# Substitutions in a minibinder against BolA

The starting design is a 74-residue minibinder that sits against the BolA protein of Pseudomonadota, pairing its fourth strand with a target strand. All structures and binding outcomes here are computed, not measured.

Target sequence: MGMKDAIAAKLTAGLSPTHLSVTDESDRHIGHSGWREGGETHFRVDITSPAFAGKSRIERHRMVNALLAEEFARGMHALAVTARAPGE

Starting design: MTLEELAARVDGGEVEIVEAPSVDILVVRQLGGSNLLFVPVDKNKSETAVTYKITRAEFLRRVRRDYPEVLDYL

The binder's Ala49, Thr51 and Lys53 form backbone hydrogen bonds with target Val81, Leu79 and His77. Beside them, binder Leu26, Leu37, Val39 and Val41 cover a helical surface that includes target Ile58, His61 and Phe72.

Each design is made from, and compared with, the best so far, called the reference. Residues belong to the binder unless marked as the target's.

## Glutamine in place of Val28, asparagine in place of Ala49

What do amide side chains do on strands 2 and 4?

Result: The design is a better predicted binder. Val28 has no steady contact, whereas Gln28 hydrogen-bonds to target Asn65. Asn49 keeps alanine's strand pairing and contact with target His61, adding a hydrogen bond to target Arg57, although Asp42 and Glu47 lose their backbone bonds to that arginine. Amides plausibly suit these polar neighbours, but their contributions are not separated here. Both carry forward in the new reference.

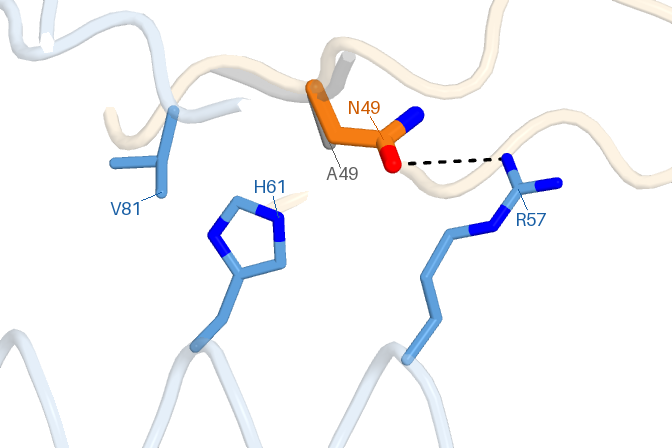
Asparagine in place of Ala49, with the old side chain gray, the new one orange and target Arg57, His61 and Val81 blue. Each close-up shows one of several predicted models, with close polar atoms joined by dashes; only those that persist from model to model count as bonds in the text.

## Leucine in place of Asp24, proline in place of Asp42

What follows from removing acidic groups on strands 2 and 3?

Result: The pair is predicted to be neutral, and the reference stays. Leucine rests against target Ile58 as aspartate does, and position 42 still only grazes target Arg57. Gln28 loses its hydrogen bond without evident cost.

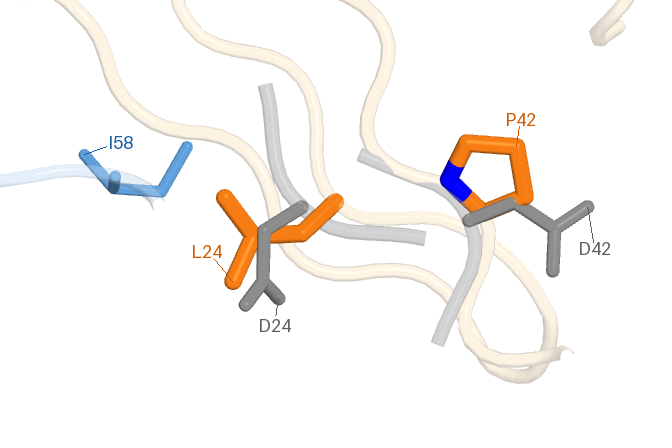
Leucine in place of Asp24 and proline in place of Asp42, with target Ile58.

## Tyrosine in place of Glu16

Does an aromatic ring on strand 1 matter?

Result: Predicted binding is about the same, so glutamate stays. Neither side chain holds a steady target contact, and contacts elsewhere shift without apparent net effect.

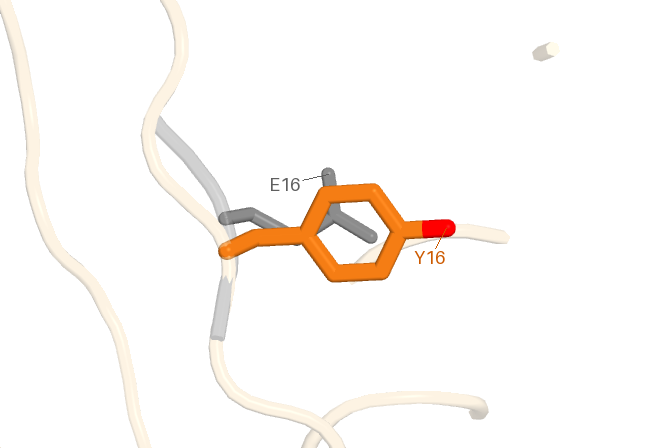
Tyrosine in place of Glu16, with no target residue close enough to draw.

## Isoleucine in place of Val15, arginine in place of Gln28

How does a bulkier loop residue combine with a positive charge on strand 2?

Result: The predicted effect is strongly negative, and neither is kept. In the reference, Val15 lies against target Arg62 and Gln28 bonds to target Asn65. The new design cannot be placed reliably on BolA, so no contacts are available to explain the drop.

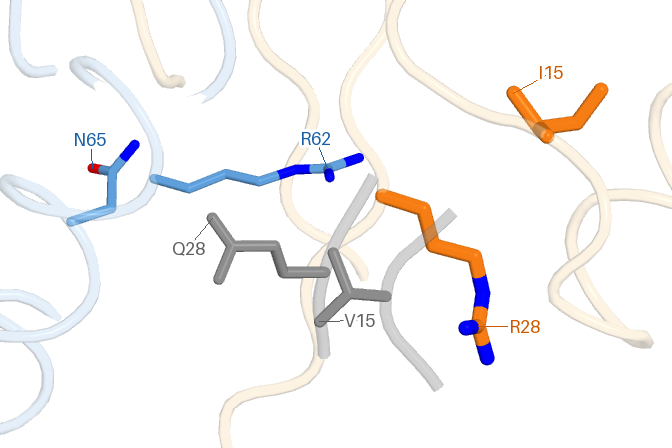
Isoleucine in place of Val15 and arginine in place of Gln28, with target Arg62 and Asn65.

## Methionine in place of Thr48

What does a longer, nonpolar side chain do just before strand 4?

Result: The substitution is predicted to be neutral and is not adopted. Methionine keeps threonine's contact with target Ala80, loses the hydrogen bond to target Thr82 and reaches target Arg44. The added packing may offset the lost bond.

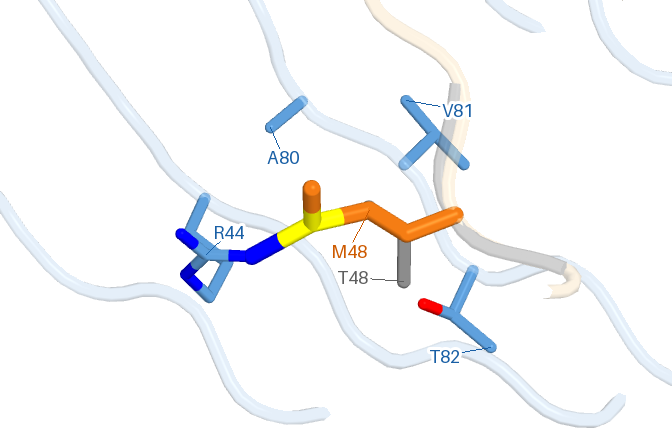
Methionine in place of Thr48, with target Arg44, Ala80, Val81 and Thr82.

## Tyrosine in place of Gln30, glutamine in place of Asn49

What happens when a loop residue and a strand 4 residue both grow?

Result: This is a far poorer predicted binder, and the reference stands. Beforehand, Gln30 bonds to the backbone of target Phe72, and Asn49 to target Arg57 and Val81. Afterwards the binder's position is too uncertain to describe contacts, and either substitution could be responsible.

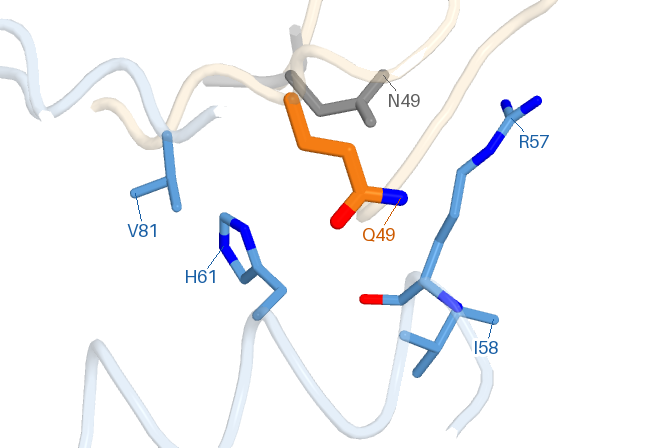
Glutamine in place of Asn49, with target Arg57, Ile58, His61 and Val81.

## Glutamine in place of Ser46, leucine in place of Thr48

How does the loop before strand 4 fare without these hydroxyl groups?

Result: The pair is predicted to be deleterious and is dropped. Ser46's backbone bond to target Arg57 gives way to a glancing contact. Leu48 meets target Arg44, Ala80 and Val81 but loses the bond to target Thr82. Since methionine loses that bond harmlessly, position 46 or leucine's branched shape may be the cause.

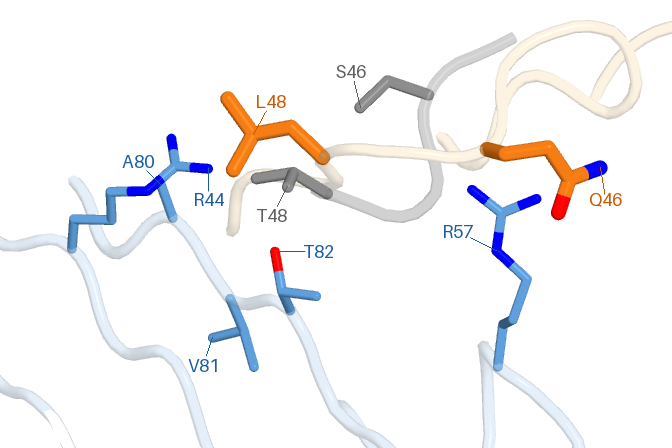
Glutamine in place of Ser46 and leucine in place of Thr48, with target Arg44, Arg57, Ala80 and Thr82.

## Tyrosine in place of Leu36

What does an aromatic residue do at a strand 3 position outside the interface?

Result: The predicted effect is positive, and this design becomes the reference. Neither residue steadily touches BolA. Elsewhere, Leu31 gains contact with target Glu70, Thr51 bonds to target His61, and Asp42 regains its backbone bond to target Arg57. Gln28 and Asn49 lose their bonds to target Asn65 and Arg57. The benefit is presumably indirect, but the same gains accompany the neutral Tyr16, so they do not explain it.

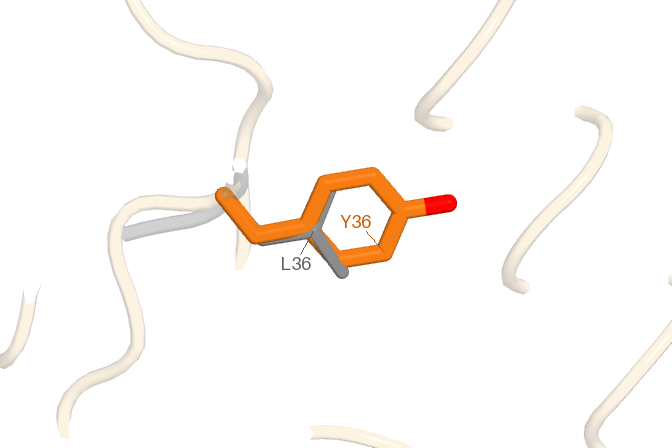
Tyrosine in place of Leu36, with no target residue near enough to show.

## Tryptophan in place of Glu47

What comes of exchanging a loop charge for a large ring?

Result: Predicted binding hardly changes, and Glu47 remains. Glutamate touches target Thr82 and forms a salt bridge with target Arg84, while tryptophan lies against target Arg57. Aromatic rings often pair well with arginine, which may compensate for the lost bridge.

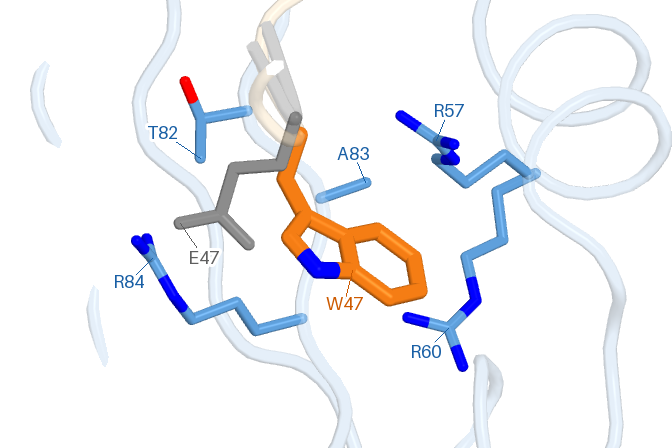
Tryptophan in place of Glu47, with target Arg57, Thr82 and Arg84.

## Tyrosine in place of Glu16, alongside Tyr36

How does this strand 1 substitution behave in the current reference?

Result: It is again predicted to be neutral and is left out. Position 16 still lacks a steady partner, though Asp24 regains contact with target Ile58.

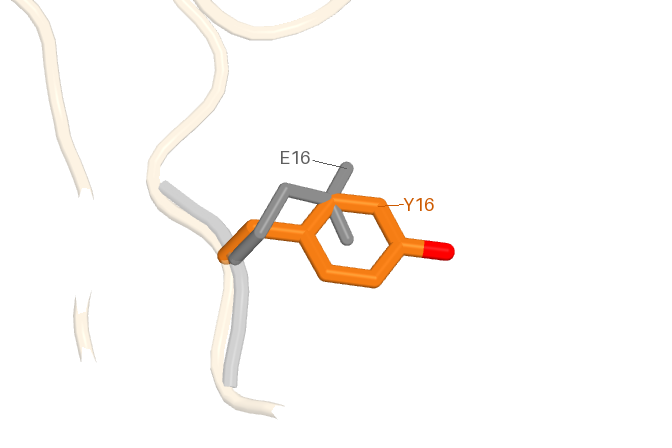
Tyrosine in place of Glu16, with no target residue within drawing range.

## Valine in place of Gln28, alanine in place of Ser34

What if strand 2 regains its original valine while a loop loses a hydroxyl?

Result: The design is a poorer predicted binder and is set aside. Gln28 only brushes target Asn65 in this reference, and neither Val28 nor either residue at 34 has a steady contact. However, Val15 leaves target Arg62 and Leu31 leaves target Ala69 and Glu70. That lost packing may outweigh a new salt bridge between Glu16 and target Arg62.

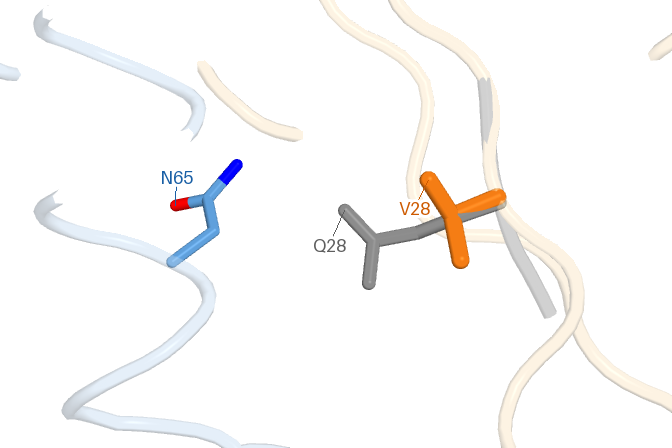
Valine in place of Gln28, with target Asn65.

## Leucine in place of Ile17

Does moving a side-chain branch on strand 1 make a difference?

Result: The substitution is predicted to be strongly deleterious, so isoleucine stays. Both isomers rest on target Ile58. Leu31 loses target Glu70, while Gln30 and Asn49 gain hydrogen bonds. These contacts do not explain so large a drop; isoleucine's greater preference for strands may contribute.

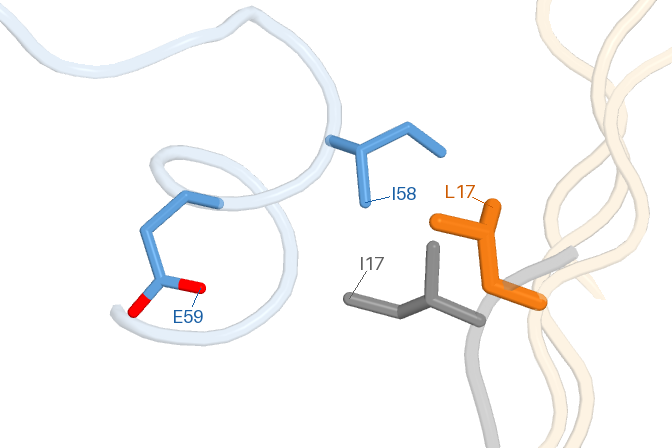
Leucine in place of Ile17, with target Ile58 and Glu59.

## Glutamate in place of Leu37, alanine in place of Glu47

What happens when strand 3 gains a charge and the following loop loses one?

Result: The predicted effect is large and negative, and both are discarded. Leu37 sits against target Phe72, whereas glutamate only skims it. Ala47 loses the salt bridge to target Arg84. Because Trp47 gives up that bridge without penalty, a charge beside the nonpolar phenylalanine is the likelier cause, though it is not tested alone.

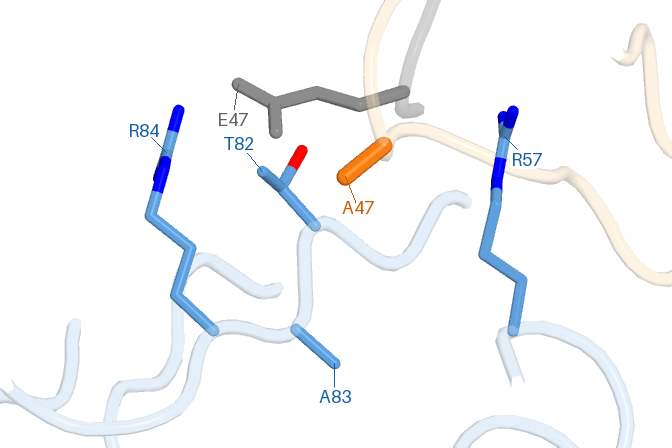
Alanine in place of Glu47, with target Arg57, Thr82, Ala83 and Arg84.

## Tyrosine in place of Gln30, methionine in place of Thr48

How do these larger loop residues behave together?

Result: They make a much poorer predicted binder, and the reference holds. Tyr30 settles against target Phe72 and Ala73, which glutamine scarcely reaches. Met48 keeps target Ala80 but loses the bond to target Thr82. Methionine alone is neutral in an earlier reference, so suspicion falls on tyrosine despite its added packing.

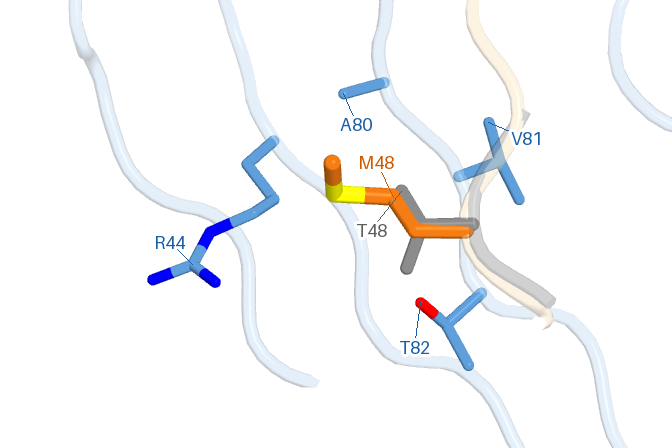
Methionine in place of Thr48, with target Arg44, Ala80, Val81 and Thr82.

## Phenylalanine in place of both Tyr52 and Lys53

What do adjacent nonpolar rings do on strand 4?

Result: The pair is predicted to be highly deleterious and is not retained. Position 52 remains marginal to the interface. Phe53 keeps the backbone pairing with target His77 and touches target Phe72, but loses lysine's hydrogen bonds to the backbone of target Phe72 and Met76. That site may prefer a hydrogen-bond donor, although the lost hydroxyl at 52 could also matter.

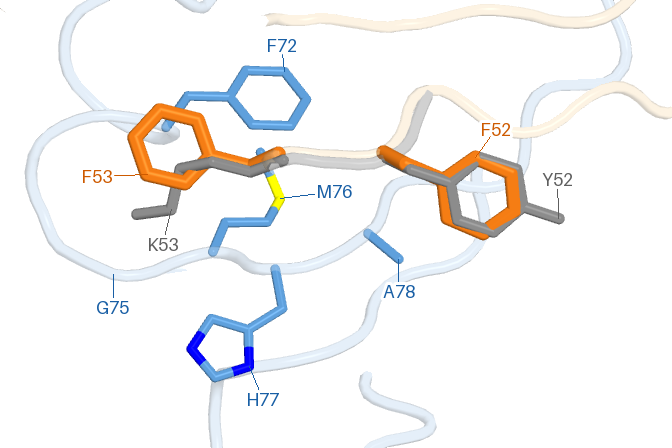
Phenylalanine in place of Tyr52 and Lys53, with target Phe72, Met76, His77 and Ala78.

## Valine in place of Asn49

How does a branched, nonpolar residue fare in the paired strand?

Result: The predicted effect is negative, so asparagine stays. Valine preserves the backbone bond to target Val81 and contacts target His61, but Val39 and Thr51 lose their contacts with that histidine. Its branching may disturb the arrangement around the ring.

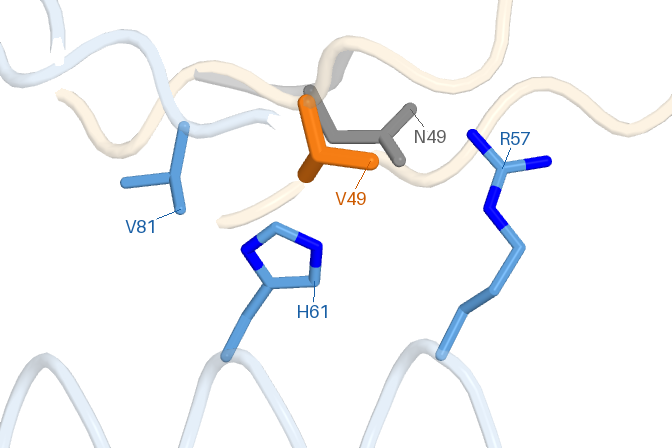
Valine in place of Asn49, with target Arg57, His61 and Val81.

## What does BolA want from a binder?

The best design overall has glutamine in place of Val28, tyrosine in place of Leu36 and asparagine in place of Ala49. It is a far better predicted binder than the start, with a confidently modelled interface.

Final design: MTLEELAARVDGGEVEIVEAPSVDILVQRQLGGSNYLFVPVDKNKSETNVTYKITRAEFLRRVRRDYPEVLDYL

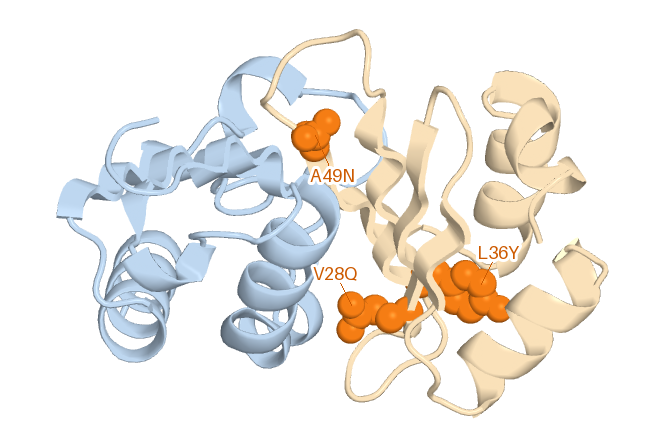
The final complex, with the target pale blue, the binder pale orange and side chains that differ from the start as orange spheres.

The predictions favor backbone pairing through binder positions 49, 51 and 53, with polar side chains there: asparagine at 49, threonine at 51 for target His61 and Asn65, and lysine at 53 for the target backbone. Alongside, they favor nonpolar packing, with Ile17, Leu26 and Val41 on target Ile58, Val39 on target His61 and Leu37 on target Phe72. Gln28 and Tyr36 belong to the preferred combination despite little direct contact.

Tyr16, Trp47 and Met48 are each tolerated without predicted gain. The predictions argue against Leu17 and Val49 and, less certainly because they appear only in paired substitutions, against Arg28, Tyr30, Glu37 and Phe53.